The starting design was a nanobody set against a Roadblock/LAMTOR2 domain-containing protein from a Thermoprotei archaeon, with all three CDR loops in contact.

Target sequence: MSSRYDQMKETLLKLIKDNPHIDFAEIVSTDGLPIISSIDSPEEESKIAAMAAAISGVAERFATELKKGKIDQVSLFADNGGVIIVSITPEAYLAVTFTAGAKLGLILHDINMTRRKLSEFMS

Starting nanobody: DVQLVESGGGVVQPGGSLRLSCVASGYDDSVLLFGWYRQAPGKEREKVAHILYPRGGYYADSAKGRFTISRDESKNTVYLQMNSLRPEDTAAYYCRALFFDNLVFYWGQGTLVTVSS

Predicted complex (target, then binder):
Amino acid sequence: MSSRYDQMKETLLKLIKDNPHIDFAEIVSTDGLPIISSIDSPEEESKIAAMAAAISGVAERFATELKKGKIDQVSLFADNGGVIIVSITPEAYLAVTFTAGAKLGLILHDINMTRRKLSEFMS
Amino acid sequence: DVQLVESGGGVVQPGGSLRLSCVASGYDDSVLLFGWYRQAPGKEREKVAHILYPRGGYYADSAKGRFTISRDESKNTVYLQMNSLRPEDTAAYYCRALFFDNLVFYWGQGTLVTVSS
């Protein structure tokens, strides 16, 4: 049992605790596998991971076709909130969902701090 | 350096069994996910099964009920027990691992499984 797994999961949980508009966070692979999640629902984790990877894959192809380079971030804004997906490594993303009324600057700040914290557990 | 070393492939008759093994080295106690993939001639590589800490195994439909993925955390080793083998299971089988240390996937070199009379 890895203490680093626990530390990374706690980092995701702290992101949610520290921002009342953030309701879900998950580290997912680029091929759609749920790696570490803020929840313990295997069906929901897998569903969200698959969707995050699909959206990011299309975004990557779009950026490549338009000669814009590699995707760092994908953002979705909908009636009741949104989803932000950021790259952690070439093969892993951090997917974060948030409720309506969130201040985007604060969400992005907290996501970036979380990305940096996660990298501390990596060599 | 990270290395994945596979073993256990071979030739077997339909209905037979094989057990594949893959040992991960380079980091101690740090594999979050092991997976087994296969690639038959002329086909794209497909997932067979994966096992993700701290959960049990997840299987492709073609493997359910016949294959069992398991891991020995003390040896950083993943196994694929393959039972009731069929000719369509003939493929190169690849071990895949995601290391906690960098969240990067690594692949083994593959081991060949041939199911024929």

CDR1 and CDR2 lay over the target's Tyr5, Leu33 and Ile35, while CDR3 reached from the N-terminal helix to the strand residue Thr89 and the C-terminus. Salt bridges tied the binder to the target's Arg4, Asp31 and Glu45. Numbering here is sequential along each chain, not an antibody scheme.

All structures and outcomes were computed, and none was tested experimentally. Each step made one substitution in the best design so far, called the reference, and was compared with it.

The first step changed leucine 103 to glutamine in CDR3. The leucine packed against the target's Ala92 and Met122, and its backbone hydrogen-bonded to Thr89. Predicted binding was weaker, and no reliable pose emerged. A polar amide probably suits this greasy patch poorly.

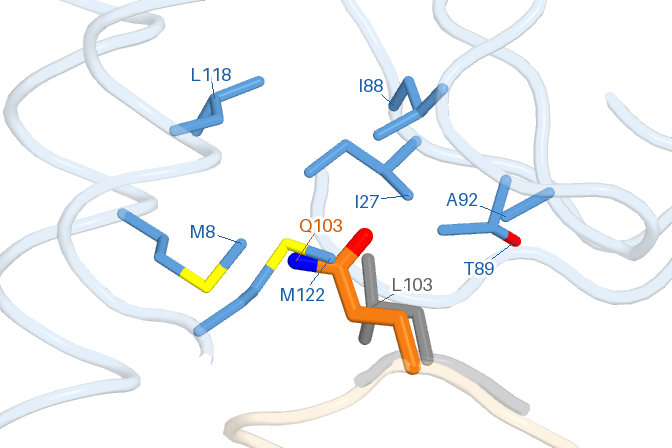
Leucine 103 to glutamine, overlaid on the reference pose near Thr89, Ala92 and Met122, with the old side chain gray, the new one orange and target residues blue. Here and below, any dashes link polar atoms that lie close in one sampled model; the text follows the consensus of the predictions, so the two can differ.

Next came phenylalanine 105 to asparagine, also in CDR3. The ring rested on the target's Ser29 and Glu91, with a backbone hydrogen bond to Glu91. The calculation disfavored the substitution and could not place the binder with confidence. Asparagine likely cannot replace the ring's broad nonpolar face.

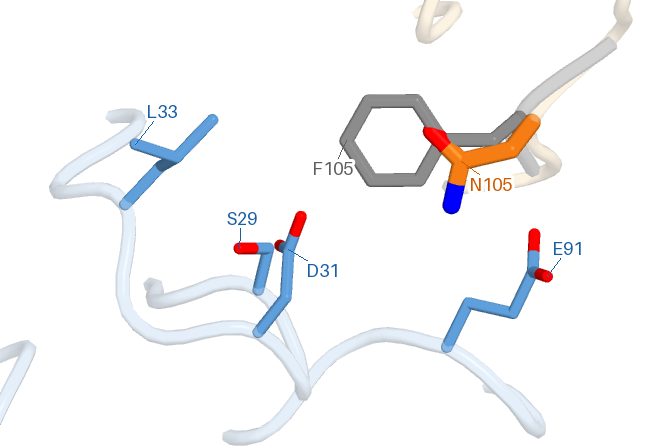
Phenylalanine 105 to asparagine, overlaid on the reference pose near the target's Ser29 and Glu91.

In CDR2, leucine 52 to tyrosine replaced a side chain that leaned on the target's Ile35. This was predicted to destabilize the complex, leaving the pose uncertain. The larger, stiffer ring may be hard to accommodate there.

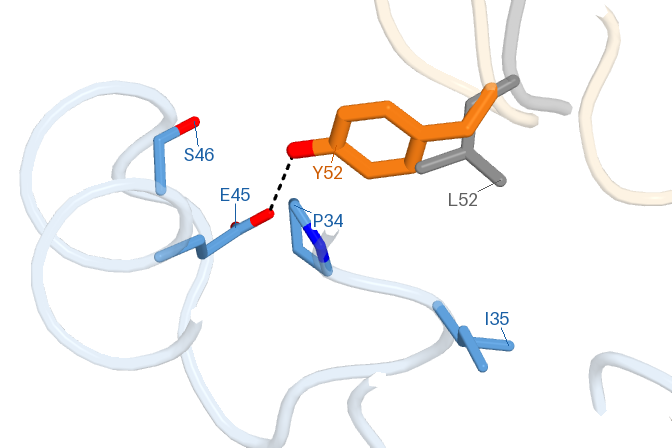
Leucine 52 to tyrosine, with the target's Pro34, Ile35 and Glu45.

Phenylalanine 105 to histidine put a different ring against the target's Ser29 and Glu91. Predicted affinity was lower, with no dependable binding mode. Aromaticity alone seems insufficient, perhaps because histidine is smaller and more polar.

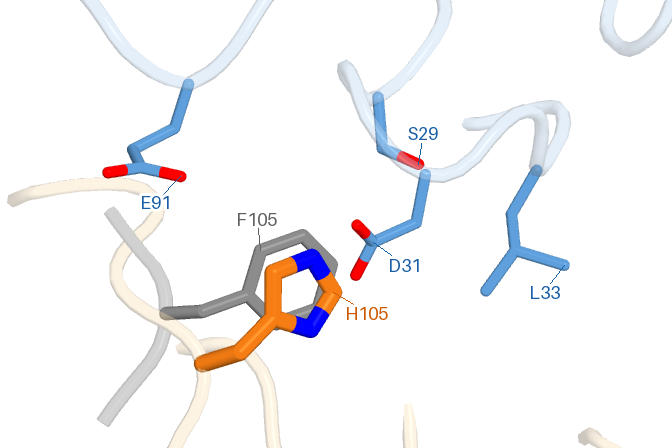
Phenylalanine 105 to histidine, with the target's Ser29 and Glu91.

Aspartate 101 to phenylalanine altered a CDR3 residue that formed a salt bridge with the target's Arg4 and a backbone-to-backbone hydrogen bond with Ser123. The substitution was expected to hurt, and the pose was unresolved. Losing the charge partner for Arg4 is the likeliest cause.

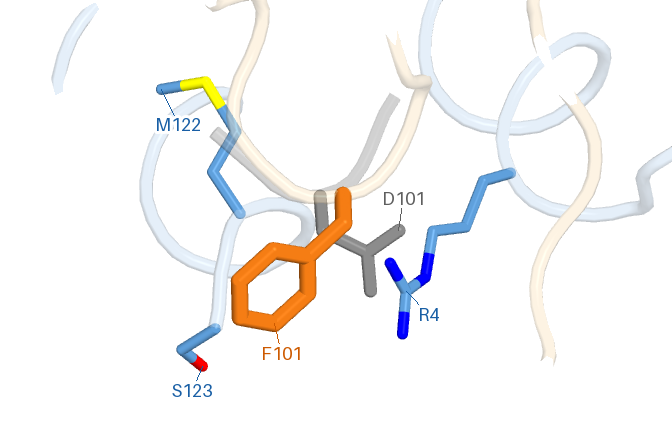
Aspartate 101 to phenylalanine, with the target's Arg4, Met122 and Ser123.

The following step took tyrosine 53 to valine in CDR2, where the ring lay against the target's Met1 and Tyr5. Binding was predicted to weaken, and no convincing complex formed. Valine is presumably too short to cover the same surface.

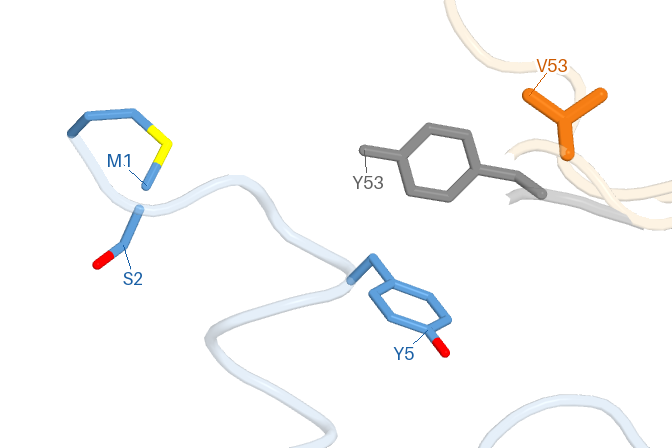
Tyrosine 53 to valine, with the target's Met1, Ser2 and Tyr5.

Phenylalanine 105 to tyrosine added only a hydroxyl to the ring on the target's Ser29 and Glu91. The calculation disfavored it and settled on no clear pose. Asparagine, histidine and tyrosine all bring polar atoms, which suggests that this site prefers a purely nonpolar ring.

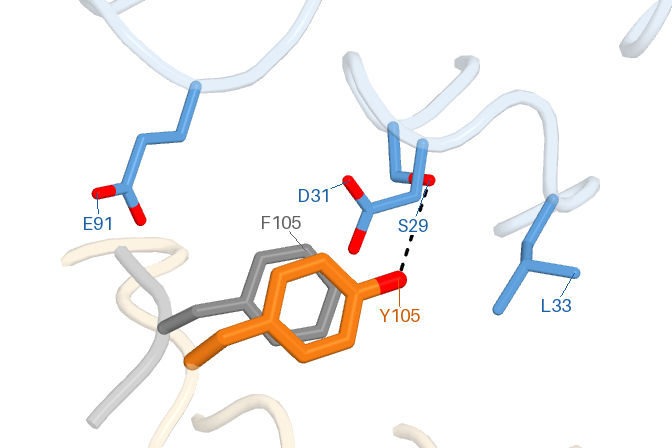
Phenylalanine 105 to tyrosine, with the target's Ser29, Asp31 and Glu91.

In CDR1, leucine 33 to lysine changed the residue touching the target's own Leu33. Predicted affinity fell, and the binder's placement became unreliable. Holding a charge against a hydrocarbon side chain probably costs too much in lost hydration.

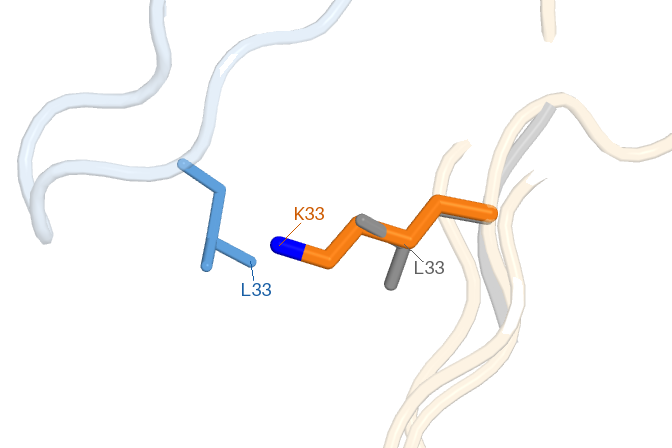
Leucine 33 to lysine, overlaid on the reference pose beside the target's Leu33.

Arginine 55 to glutamate reversed the charge of the CDR2 residue paired with the target's Glu45. It was predicted to destabilize the complex, and no firm pose was found. With the target's Asp40 also nearby, attraction likely turned into repulsion.

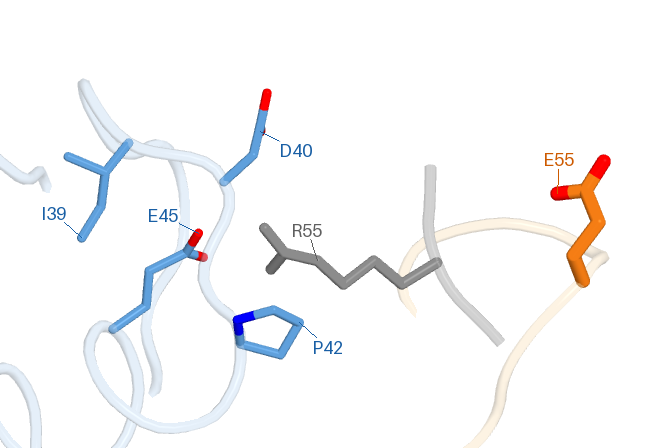
Arginine 55 to glutamate, overlaid on the reference pose near the target's Asp40, Pro42 and Glu45.

Aspartate 101 to leucine revisited the partner of the target's Arg4 and Ser123. Predicted binding was weaker, without a trustworthy pose. Leucine is much closer to aspartate in size than phenylalanine is, so the two results together point to the missing charge more than to bulk.

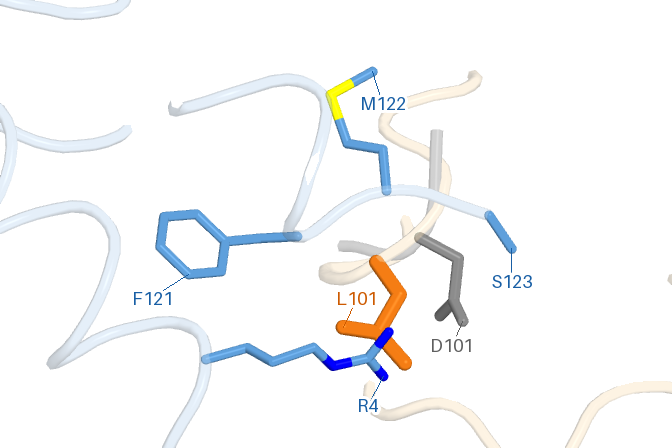
Aspartate 101 to leucine, overlaid on the reference pose near the target's Arg4 and Ser123.

Serine 30 to tyrosine enlarged a CDR1 residue that only grazed the target's Arg4. This was expected to hurt, and the docking was indeterminate. So light a contact explains little, though a large ring might crowd the loop.

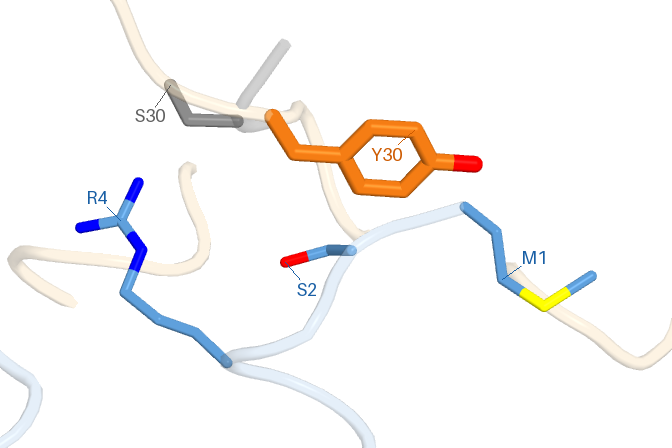
Serine 30 to tyrosine, overlaid on the reference pose near the target's Met1, Ser2 and Arg4.

Asparagine 102 to serine shortened a CDR3 residue that brushed the target's Thr89 and Met122. The calculation disfavored it and gave no reliable pose. The contacts do not account for this, but the asparagine may help shape the loop.

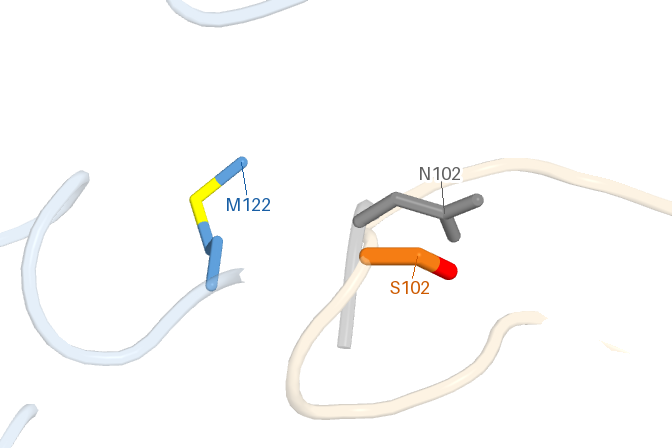
Asparagine 102 to serine, overlaid on the reference pose near the target's Met122.

Leucine 33 to isoleucine moved the branch point of the binder side chain lying on the target's Leu33. Predicted binding was much stronger, and this design became the reference. Ile33 kept the same partner, but its surroundings shifted. The binder's Asp29 and Leu32 now packed on the target's Met1, and Asp29 also hydrogen-bonded to that residue's backbone. Meanwhile, the binder's Leu52 left the target's Ile35, and Phe100 left Tyr5. Unlike lysine, isoleucine keeps the contact hydrophobic, and its branching near the backbone may have seated CDR1 better.

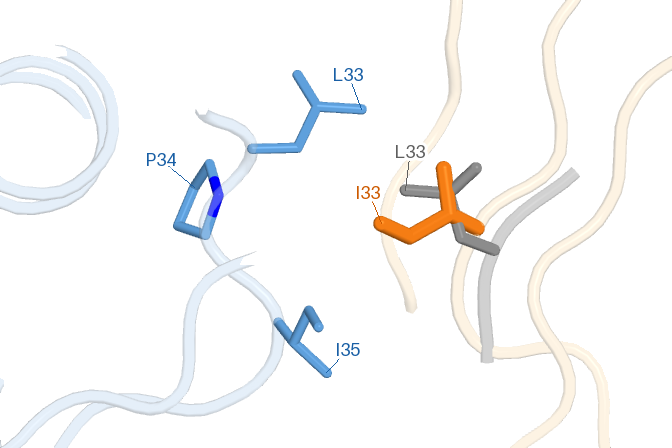
Leucine 33 to isoleucine, with the target's Leu33, Pro34 and Ile35.

On the Ile33 design, arginine 96 to aspartate changed the CDR3 residue salt-bridged to the target's Asp31. Predicted affinity was far lower, and the pose could no longer be trusted. Two carboxylates facing each other would probably repel.

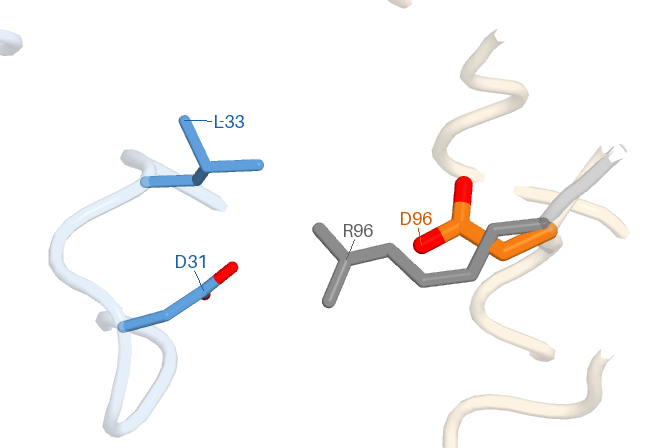
Arginine 96 to aspartate, overlaid on the reference pose near the target's Asp31 and Leu33.

Phenylalanine 100 to valine shrank a CDR3 side chain that packed on the target's Arg4, Met8 and Phe121. The substitution was predicted to stabilize the complex and was carried forward. Val100 still touched Arg4 and Met8, though not Phe121. The binder's Asp29 gained a salt bridge with Arg4, and Leu32 moved from the target's Met1 onto Ile35 and Ile36. The smaller side chain plausibly gave CDR1 room to settle against the target.

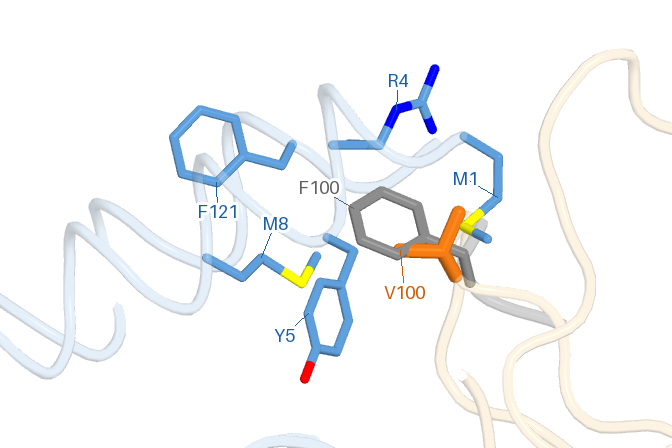
Phenylalanine 100 to valine, with the target's Arg4, Met8 and Phe121.

With Ile33 and Val100 in place, aspartate 29 to proline changed the CDR1 residue that packed on the target's Met1 and Arg4 and paired with the latter's charge. It was expected to hurt, so the reference stood. Pro29 made no lasting contact. The binder's Asp28 took over the salt bridge to Arg4, but Leu32 lost the target's Ile36. The replacement bridge apparently did not make up for the lost packing, and proline may also have constrained the loop.

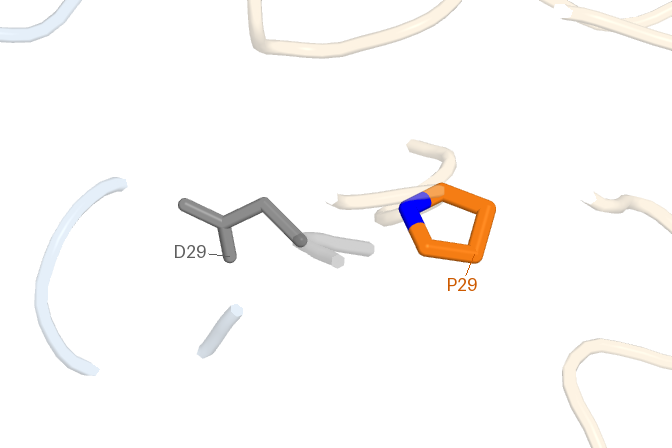
Aspartate 29 to proline, with the old binder overlaid on the new pose and no target residue close enough to draw.

Phenylalanine 105 to tyrosine was then tried on this newer reference, where the ring still lay on the target's Ser29 and Glu91. The calculation strongly disfavored it, again without a credible pose. The repeat supports the idea that a hydroxyl fits poorly here.

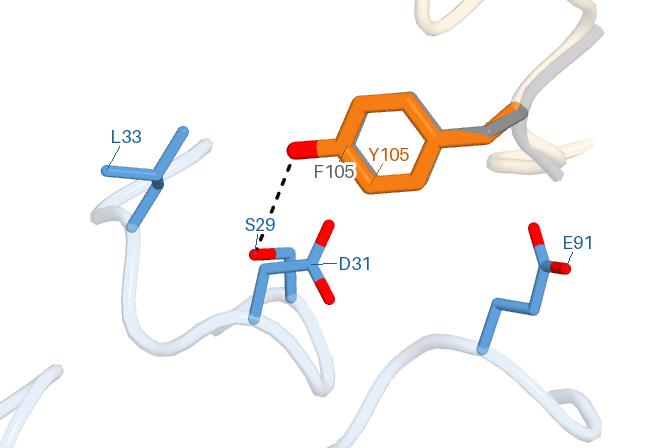
Phenylalanine 105 to tyrosine in the design carrying Ile33 and Val100, with the target's Ser29, Asp31 and Glu91.

Proline 54 to glycine altered a CDR2 residue that by then only skimmed the target's Tyr5. Predicted affinity was higher, and the substitution was kept. Gly54 made no persistent contact, so direct interactions do not explain the gain. A freer backbone may have helped its neighbors Tyr53 and Arg55 to fit.

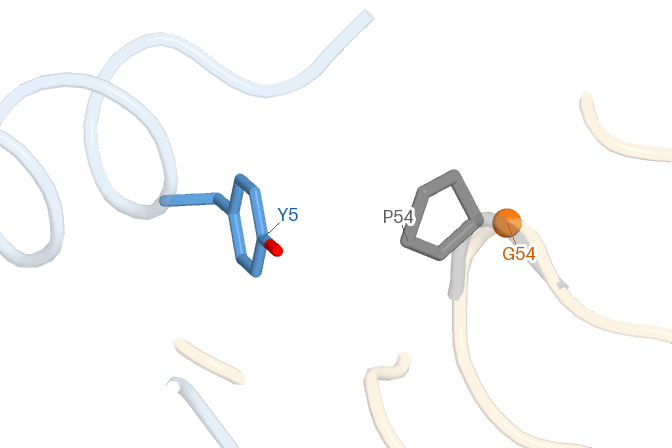
Proline 54 to glycine, with the target's Tyr5.

The best design overall carried Ile33, Val100 and Gly54. Its predicted binding was much stronger than that of the start, and its interface was modelled with confidence.

Final nanobody: DVQLVESGGGVVQPGGSLRLSCVASGYDDSVLIFGWYRQAPGKEREKVAHILYGRGGYYADSAKGRFTISRDESKNTVYLQMNSLRPEDTAAYYCRALFVDNLVFYWGQGTLVTVSS

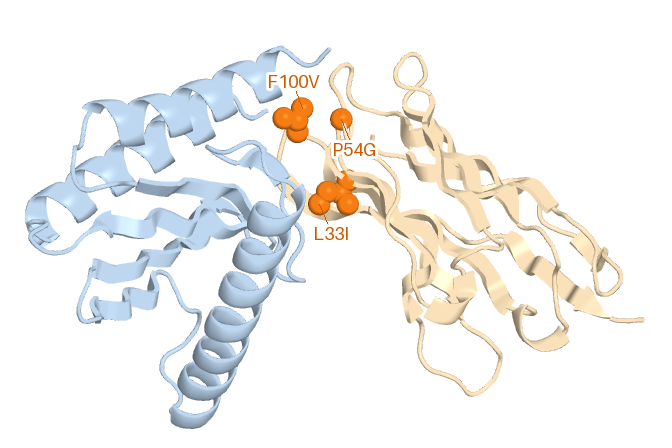
The whole final complex, with the target pale blue, the binder pale orange and the side chains that differ from the start as orange spheres.

For this target, the predictions favor a hydrophobic center surrounded by matched charges. In the center, the binder's Ile33 and His50 covered the target's Leu33, Leu52 met Pro34, and Leu32 and Leu98 covered Ile35. The binder's Tyr53 lay on Tyr5 and hydrogen-bonded to the backbone of Ser2. In CDR3, the predictions favor a compact valine at 100 against the target's Arg4 and Met8, leucine at 103 against Ala92 and Met122, and an unsubstituted phenyl ring at 105 against Ser29 and Glu91. Backbone hydrogen bonds from binder positions 101, 103 and 105 also held this loop.

Around that center, the predictions favor acids at binder positions 29 and 101 for the target's Arg4, arginine at 96 for Asp31, and arginine at 55 for Asp40 and Glu45. They also favor glycine over proline at 54 and keeping asparagine at 102. They argue against removing or reversing those charges, putting polar groups at 33, 103 or 105, adding a bulky ring at 30 or 52, and shortening the side chain at 53.